Engineer: The starting design is a nanobody against dihydroneopterin aldolase from Campylobacterota.

Target sequence: MKIYIEDLSFEAIIGILDFEREKEQKVIINLTLDYHYTQENFVNYADVAALIKSRIQEQKFLLLEDALLDLSKILKKKFSPIQQLSLKITKPSILPDCRVSVADSFHFES

Starting nanobody: QLQLVESGGGLVQPGGSLRLSCEASGFTVSTSLMAWYRQAPGKQRELVAFIYRDGHTYYADSVKGRFTISRDNAKNTVYLQMNSLRPEDTAIYYCAKIEIISLTTYKMYWGKGTPVTVSS

Structure prediction before any mutation:
């Protein structure tokens, strides 16, 4: 079973620059996850979205690469049926002429 | 030339303490973004702690309350005090300097690493 969460948008403190530590910026999350579905073993996509948002807002990550790794661990811990996860974090406002994103994919053995 | 030399790693029992040191040369620690990362066998390198130029700190959730990053500007050295060590803290620990190049680009400078093993 595959879940898509597209363009999950919110404000957060994220990034290593001095002004990023002082002022919230828009963050856009794109997620694809694969999980082992059974009638008694499913992943609630609303809870996945809520966890991502709350984790980023709470942790105020410095580097996007570190945020991706942290999110992969907490999502797998909370939603154990996840088998594979692809995450992309976008800072749409950091450059005037383009959007900047960092993405990674995670495969879980159990 | 820029160098980061870690020391203080070793074998320690669970619940024990260890202090890592990172001696820097070729730049000034007190005006730099400094961090400790760690890499366990078969795992990706992960952030442990950051110290900002103004001295404020950030910690990964897994080490909060147990680890403390600090610096001694006179010795141009960054420390990681590790308390209440657990087997899952076993890793090679790397000192890093982060140089900001642009609004979206930075460069990491890595030390050679110092191994820490937590086992009974």
């Amino acid at each position: 079973m595959k879940i898509y969460i597209e363009d999950l948008s919110f404000e957060a403190i994220i990034g290593i620059l001095d002004f990023e530590r002082e002022k919230e910026q828009k963050v856009i999350i794109n997620l694809t996850l694969d999980y082992h579905y059974t009638q008694e073993n499913f992943v609630n996509y609303a809870d996945v979205a809520a966890l991502i948002k709350s984790r980023i807002q709470e942790q105020k990550f410095l580097l996007l690469e570190d945020a991706l790794l942290d999110l992969s661990k907490i999502l797998k811990k909370k939603f154990s049926p996840i088998q594979q996860l692809s995450l992309k974090i976008t800072k749409p406002s950091i450059l005037p002429d383009c959007r900047v994103s960092v993405a990674d994919s995670f495969h879980f053995e159990s | 030339q820029l160098q980061l030399v870690e020391s203080g790693g070793g074998l320690v029992q669970p619940g024990g303490s260890l202090r890592l040191s990172c001696e820097a040369s070729g730049f000034t620690v007190s005006t730099s973004l400094m961090a400790w990362y760690r890499q366990a066998p078969g795992k990706q390198r992960e952030l442990v702690a950051f110290i900002y130029r103004d001295g404020h700190t950030y910690y990964a959730d897994s080490v909060k309350g147990r680890f403390t990053i600090s610096r001694d500007n006179a010795k141009n050295t960054v420390y990681l005090q590790m308390n209440s060590l657990r087997p899952e803290d076993t890793a090679i620990y790397y000192c890093a300097k982060i140089e900001i190049i642009s609004l979206t680009t930075y460069k990491m400078y890595w030390g050679k690493g110092t191994p820490v093993t937590v086992s009974s």

How does it sit, numbering each chain sequentially rather than by an antibody scheme?

Analyst: Every structure and outcome here comes from a prediction model and its scoring of the interface, with nothing measured in a lab. The binder's Leu33, Phe50, Tyr52, Tyr58 and Ile98 cover a hydrophobic patch formed by target Ile16, Leu62 and Leu63. In CDR3, Ile100, Leu103 and Thr104 reach a surface including target Leu17, Phe19 and Leu95, while Tyr106 hydrogen-bonds to target Glu65. Framework Tyr37 and Leu47 meet target Asp66, and binder Glu46, Arg53 and Asp61 form salt bridges with target Lys73, Asp18 and Arg55, respectively.

Engineer: What does Tyr106Met do in CDR3?

Analyst: It ranks far worse. Tyrosine rests on target Leu63 and hydrogen-bonds to Glu65, whereas the variant has no reliable pose. Methionine cannot donate that bond, which may be the reason.

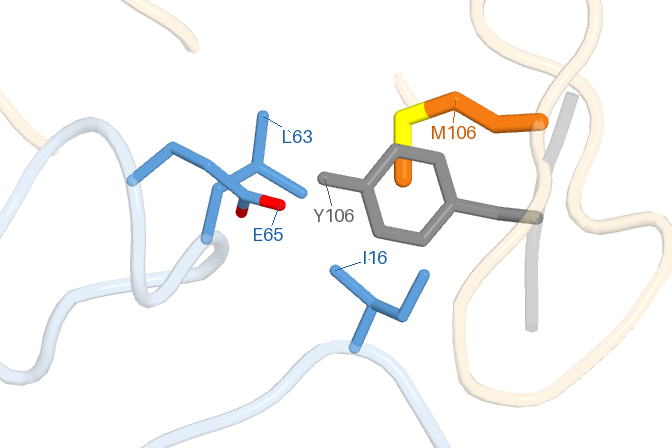
Tyr106Met near target Ile16, Leu63 and Glu65, with the old side chain gray, the new one orange and target residues blue. The close-ups each come from a single predicted structure, whose polar contacts are dashed; a bond that most other predictions lack is treated as absent in the text.

Engineer: And Ser102Arg, in the same loop?

Analyst: It is predicted to be severely damaging. Serine only grazes target Leu17, yet with arginine the binder cannot be confidently placed. That slight contact does not explain the loss.

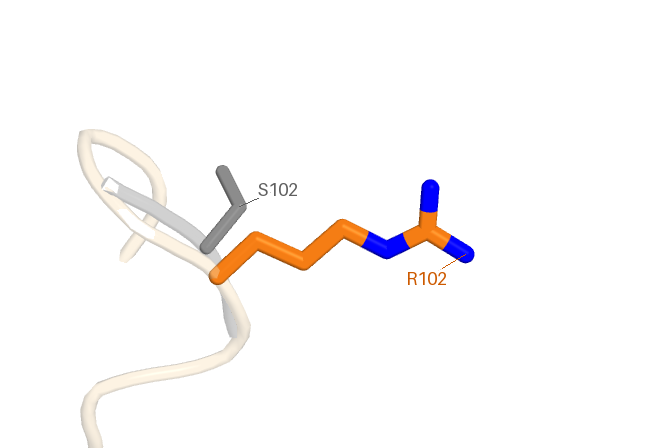
Ser102Arg, with no target residue close enough to draw.

Engineer: What about Phe50Tyr + Tyr52Phe in CDR2?

Analyst: The pair ranks better and becomes the working design. Both rings keep target Leu62. Position 50 trades packing on target Ile16 and Leu63 for a hydrogen bond to Asp66, and position 52 leaves target Arg21. Binder Tyr58 gains target Lys60 and a bond to the Gln59 backbone, while binder Leu47 loses target Asp66. This variant alone cannot apportion the credit.

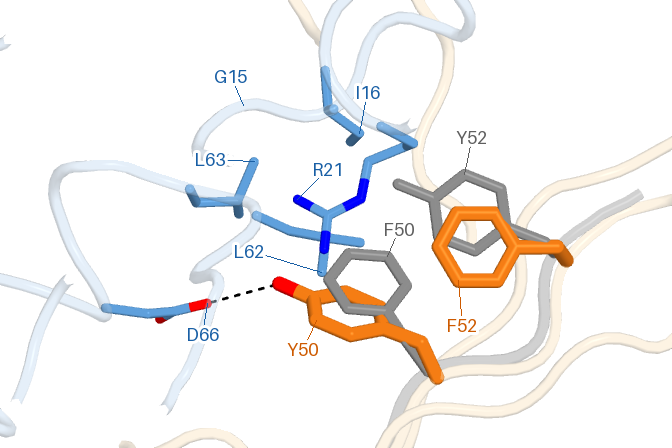
Phe50Tyr + Tyr52Phe near target Ile16, Arg21, Leu62, Leu63 and Asp66.

Engineer: How does Leu103Phe + Thr104Leu fare on that background?

Analyst: It is far inferior by the score. Binder Leu103 normally lies against target Leu17, Phe19 and Leu95, and binder Thr104 against target Ile94, Leu95 and Val100. No dependable pose remains, perhaps because the larger side chains crowd this surface.

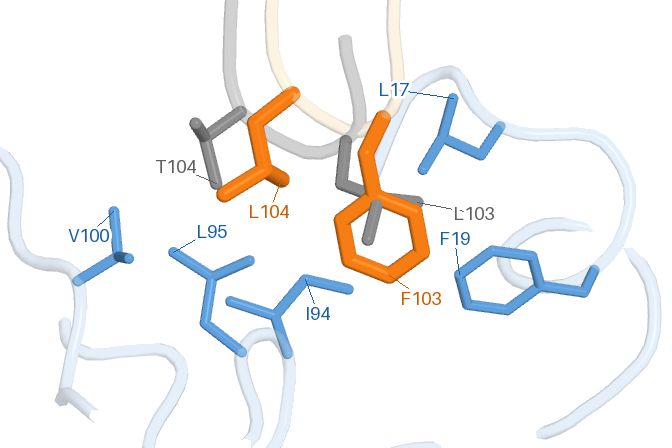
Leu103Phe + Thr104Leu among target Leu17, Phe19, Ile94, Leu95 and Val100.

Engineer: And Thr104Arg + Tyr106Met?

Analyst: This ranks far worse, with an uncertain placement. It puts a long, charged side chain where threonine meets hydrophobic residues and removes the donor to target Glu65. Tyr106Met is already damaging alone, so arginine's share is unknown.

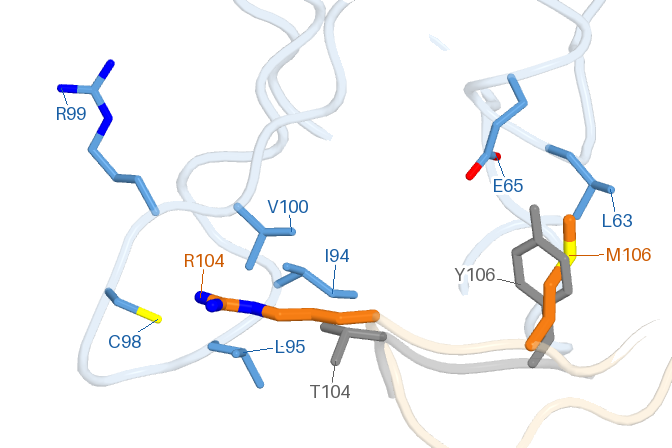
Thr104Arg + Tyr106Met laid onto the earlier design's pose, near target Leu63, Glu65, Ile94, Leu95 and Val100.

Engineer: What happens with Ile100Asn in CDR3?

Analyst: Heavy damage is predicted. Isoleucine covers target Ile16 and Leu17, and the variant finds no convincing pose. A polar amide is probably a poor partner for those nonpolar side chains.

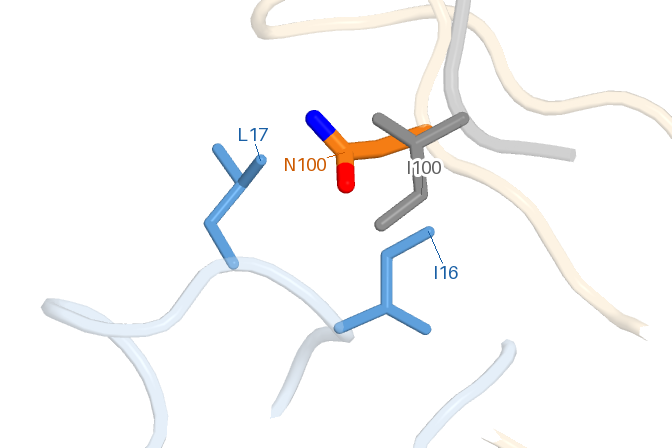
Ile100Asn beside target Ile16 and Leu17.

Engineer: What about Tyr50Phe, restoring the starting residue?

Analyst: It is far superior by the score and is carried forward. The ring keeps target Leu62 and loses its bond to Asp66, against which binder Leu47 packs again. The hydroxyl apparently costs more than its hydrogen bond returns. The working design now differs from the start only by Tyr52Phe, isolating that substitution as favorable.

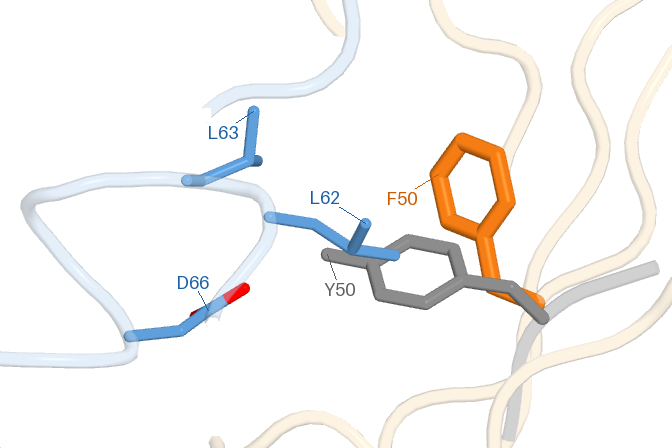
Tyr50Phe near target Leu62, Leu63 and Asp66.

Engineer: And Phe52Gly + Tyr58Trp in CDR2?

Analyst: That variant ranks worse. Glycine gives up the packing Phe52 now has on target Arg21 and Leu62. Tryptophan keeps target Leu62 and the Gln59 backbone bond, exchanging Lys60 for Phe61. Binder Ile98 gains target Ile16, and binder Asp61 switches from packing to hydrogen bonding with target Gln59. The missing ring may outweigh these gains, but the substitutions are not separated.

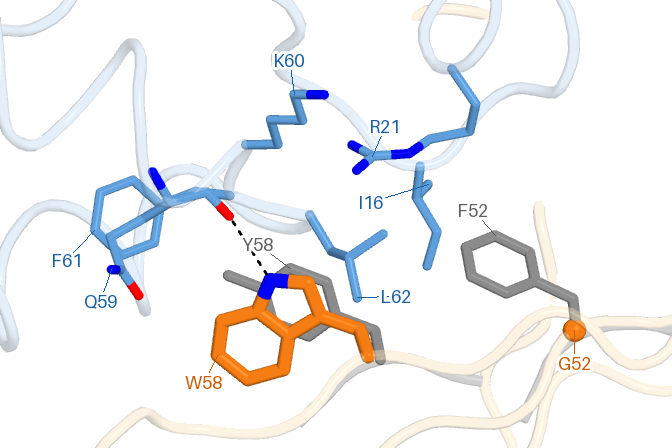
Phe52Gly + Tyr58Trp near target Arg21, Gln59, Lys60, Phe61 and Leu62.

Engineer: How about Tyr58Arg alone?

Analyst: It is predicted to be strongly damaging. Arginine bonds to the backbones of target Gln59 and Lys60, and binder Asp61 also bonds to Gln59, but the ring's packing on target Lys60 and Leu62 disappears. The new positive charge also sits near target Arg21, so repulsion probably adds to the loss.

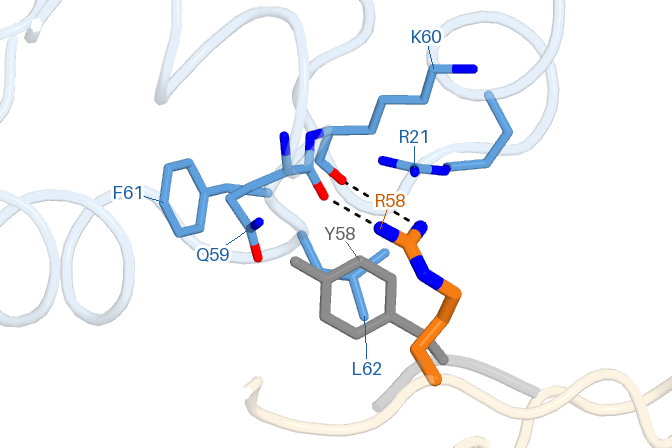
Tyr58Arg near target Arg21, Gln59, Lys60 and Leu62.

Engineer: What does Phe50Leu do?

Analyst: It ranks far worse. Phenylalanine lies on target Leu62, while leucine leaves the pose unresolved. Hydrophobicity alone seems insufficient without the broad, flat ring.

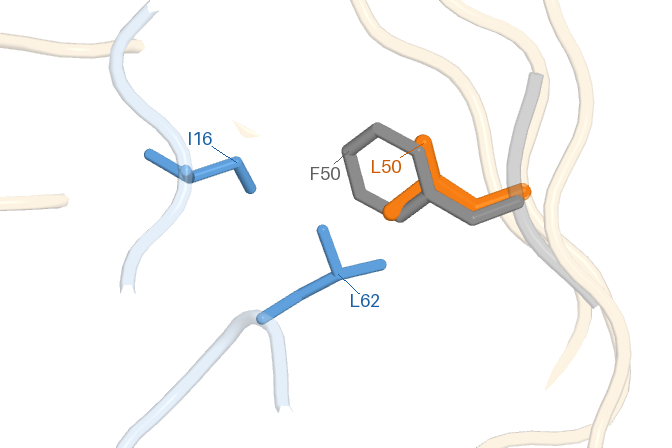
Phe50Leu beside target Ile16 and Leu62.

Engineer: And Tyr106Ala?

Analyst: By the score it is much inferior, and no trustworthy pose emerges. A methyl group presumably replaces neither the ring's packing on target Leu63 and Glu65 nor its hydrogen bond to that glutamate.

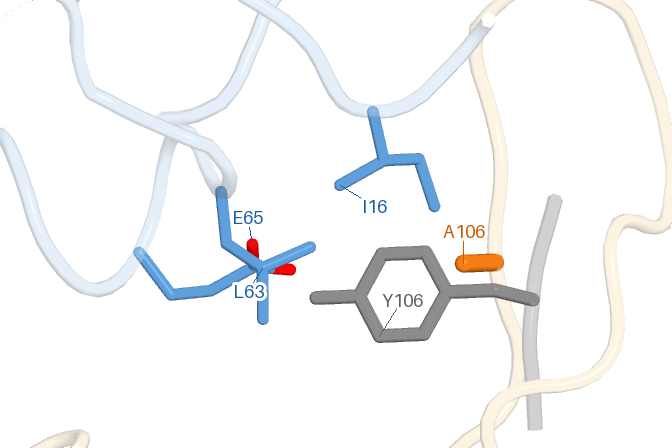
Tyr106Ala near target Ile16, Leu63 and Glu65.

Engineer: What about Tyr106His + Met108Lys in CDR3?

Analyst: The pair is predicted to be advantageous and joins the working design. Histidine preserves the packing on target Leu63 and the bond to Glu65. Where methionine merely brushes target Leu63, lysine forms a salt bridge with Glu65. Giving that carboxylate both a donor and a positive partner plausibly helps, though neither substitution is isolated.

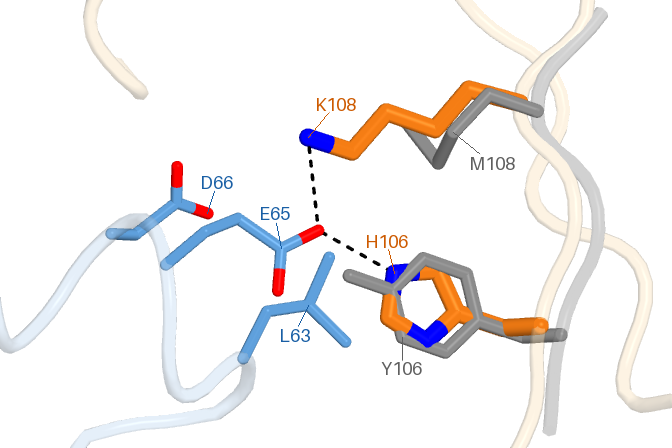
Tyr106His + Met108Lys near target Leu63, Glu65 and Asp66.

Engineer: How does Ile100Tyr compare with that?

Analyst: It ranks worse. Both side chains pack against target Leu17, so the contacts leave the difference unexplained.

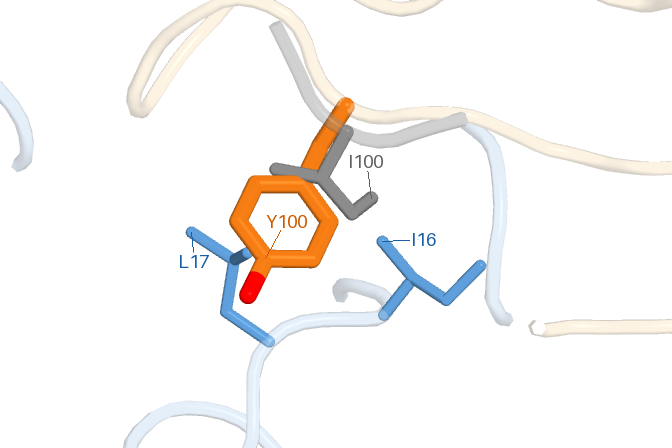
Ile100Tyr beside target Ile16 and Leu17.

Engineer: And Phe50Met?

Analyst: This is inferior by the score. Methionine touches target Ile16 and Leu62, as phenylalanine does in the working design, but binder Ile100 loses target Leu17. A flexible chain may support the surrounding interface less well than a rigid ring.

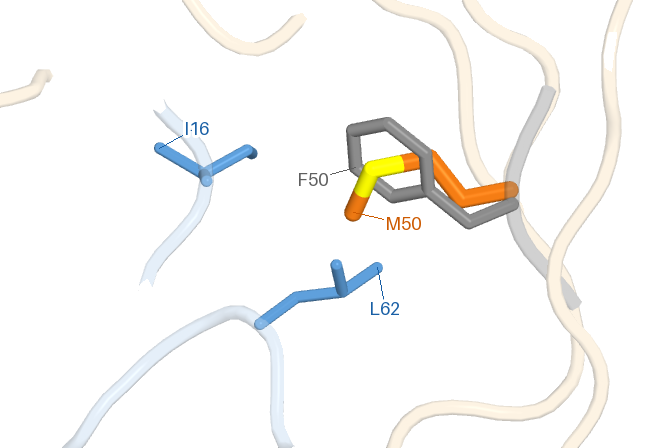
Phe50Met beside target Ile16 and Leu62.

Engineer: What comes of Phe52Ile + Ile98Tyr, spanning CDR2 and CDR3?

Analyst: It ranks far worse. Position 52 keeps target Leu62 but loses Arg21. Binder Ile98 scarcely reaches the target, whereas tyrosine presses on target Ile16, Leu62 and Leu63. Binder Phe50 trades target Ile16 for Phe61, and binder Tyr58 leaves target Gln59 and Leu62 for Phe61 and Asp70. The added bulk may push CDR2 out of position, although either substitution could contribute.

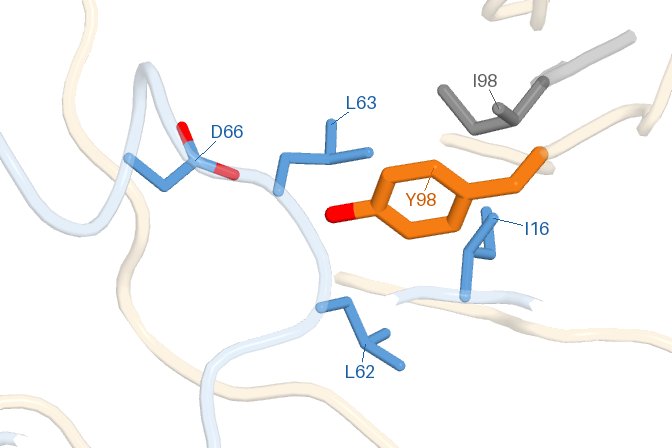
Ile98Tyr near target Ile16, Leu62, Leu63 and Asp66.

Engineer: And Leu103Pro + His106Leu?

Analyst: The prediction is severe damage, without a credible pose. Proline may distort the loop facing target Leu17, Phe19 and Leu95, and leucine cannot make histidine's hydrogen bond to target Glu65.

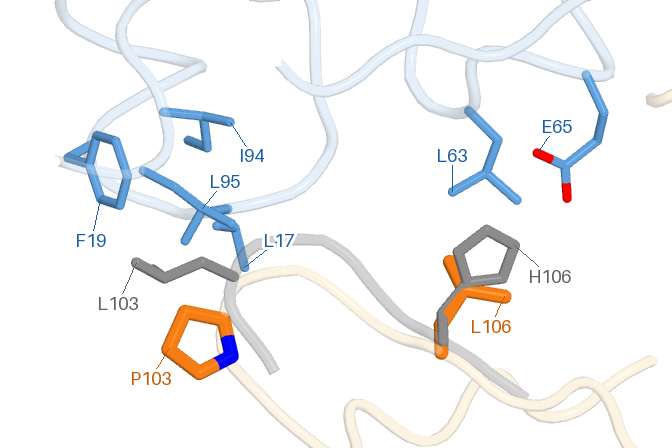
Leu103Pro + His106Leu laid onto the earlier design's pose, near target Leu17, Phe19, Leu63, Glu65 and Leu95.

Engineer: What about Phe50Ile + Leu103Val?

Analyst: It is far inferior, and its placement is unreliable. Both replacements are smaller and branch close to the backbone, so they may fall short of target Ile16 and Leu62 from position 50, and of target Leu17, Phe19 and Leu95 from position 103.

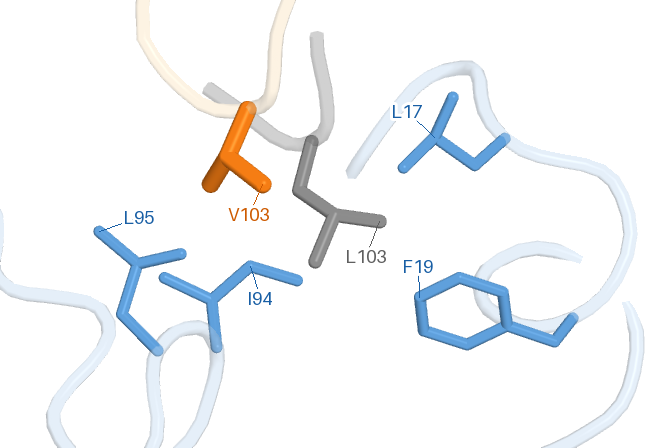
Leu103Val laid onto the earlier design's pose, near target Leu17, Phe19, Ile94 and Leu95.

Engineer: How does Phe52Leu + Thr104Asp do?

Analyst: It ranks worse. Leucine loses target Arg21 and Leu62 and only skims Ile16. Aspartate keeps target Leu95 and Val100 but loses Ile94. Reduced packing, a charge against a nonpolar surface, or both could be responsible.

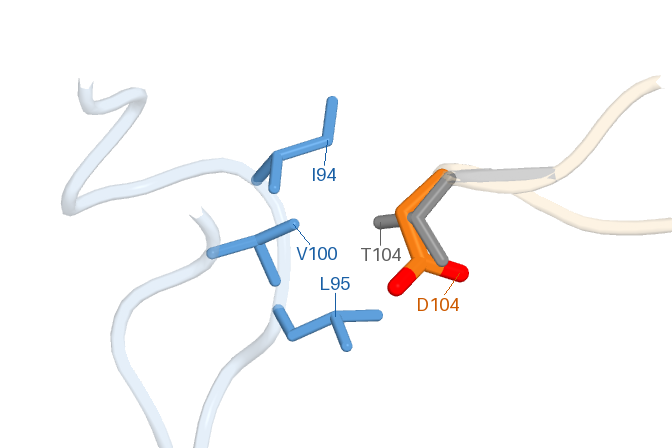
Thr104Asp near target Ile94, Leu95 and Val100.

Engineer: And Glu99Asp + His106Val in CDR3?

Analyst: That pair is predicted to be damaging. Neither acid at position 99 has a lasting target contact. Valine still meets target Leu63 but lacks the bond to Glu65, the likelier cause, even though binder Ile100 gains target Ile16.

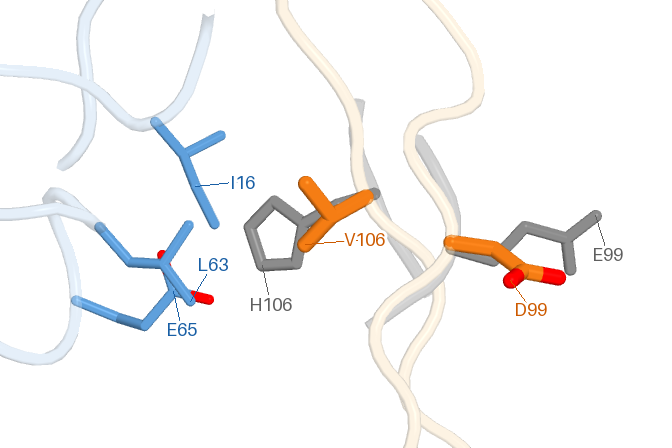
Glu99Asp + His106Val near target Ile16, Leu63 and Glu65.

Engineer: Which design ranks highest overall?

Analyst: The one carrying Tyr52Phe + Tyr106His + Met108Lys. It ranks far better than the start and has a confident predicted interface, though whether it really binds is unknown.

Its sequence: QLQLVESGGGLVQPGGSLRLSCEASGFTVSTSLMAWYRQAPGKQRELVAFIFRDGHTYYADSVKGRFTISRDNAKNTVYLQMNSLRPEDTAIYYCAKIEIISLTTHKKYWGKGTPVTVSS

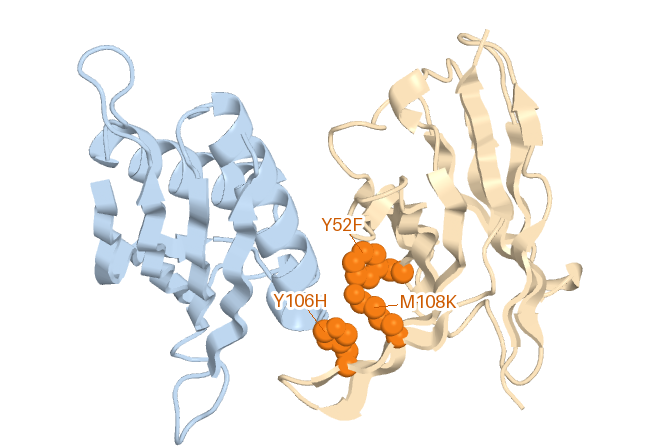
The whole final complex, target pale blue and binder pale orange, with side chains that differ from the start as orange spheres.

Engineer: So what does this target want from a binder?

Analyst: The predictions favor aromatic cover around target Leu62: phenylalanine at binder positions 50 and 52, and Tyr58 reaching the target's Gln59 backbone. In CDR3, they favor keeping Ile100, Leu103 and Thr104 against the surface around target Leu17 and Leu95, although the evidence for the latter two positions comes from paired substitutions. Target Glu65 is best served by a hydrogen-bonding ring at binder position 106, with histidine plus Lys108 ranking highest. The framework contacts with target Arg55, Asp66 and Lys73 are present in the final design but are never varied.

On the binder, the predictions argue against a hydroxyl or a nonaromatic side chain at 50, arginine at 58 or 102, asparagine or tyrosine at 100, and losing the donor at 106. Extra hydrogen bonds or bulk do not appear to pay when they displace existing packing.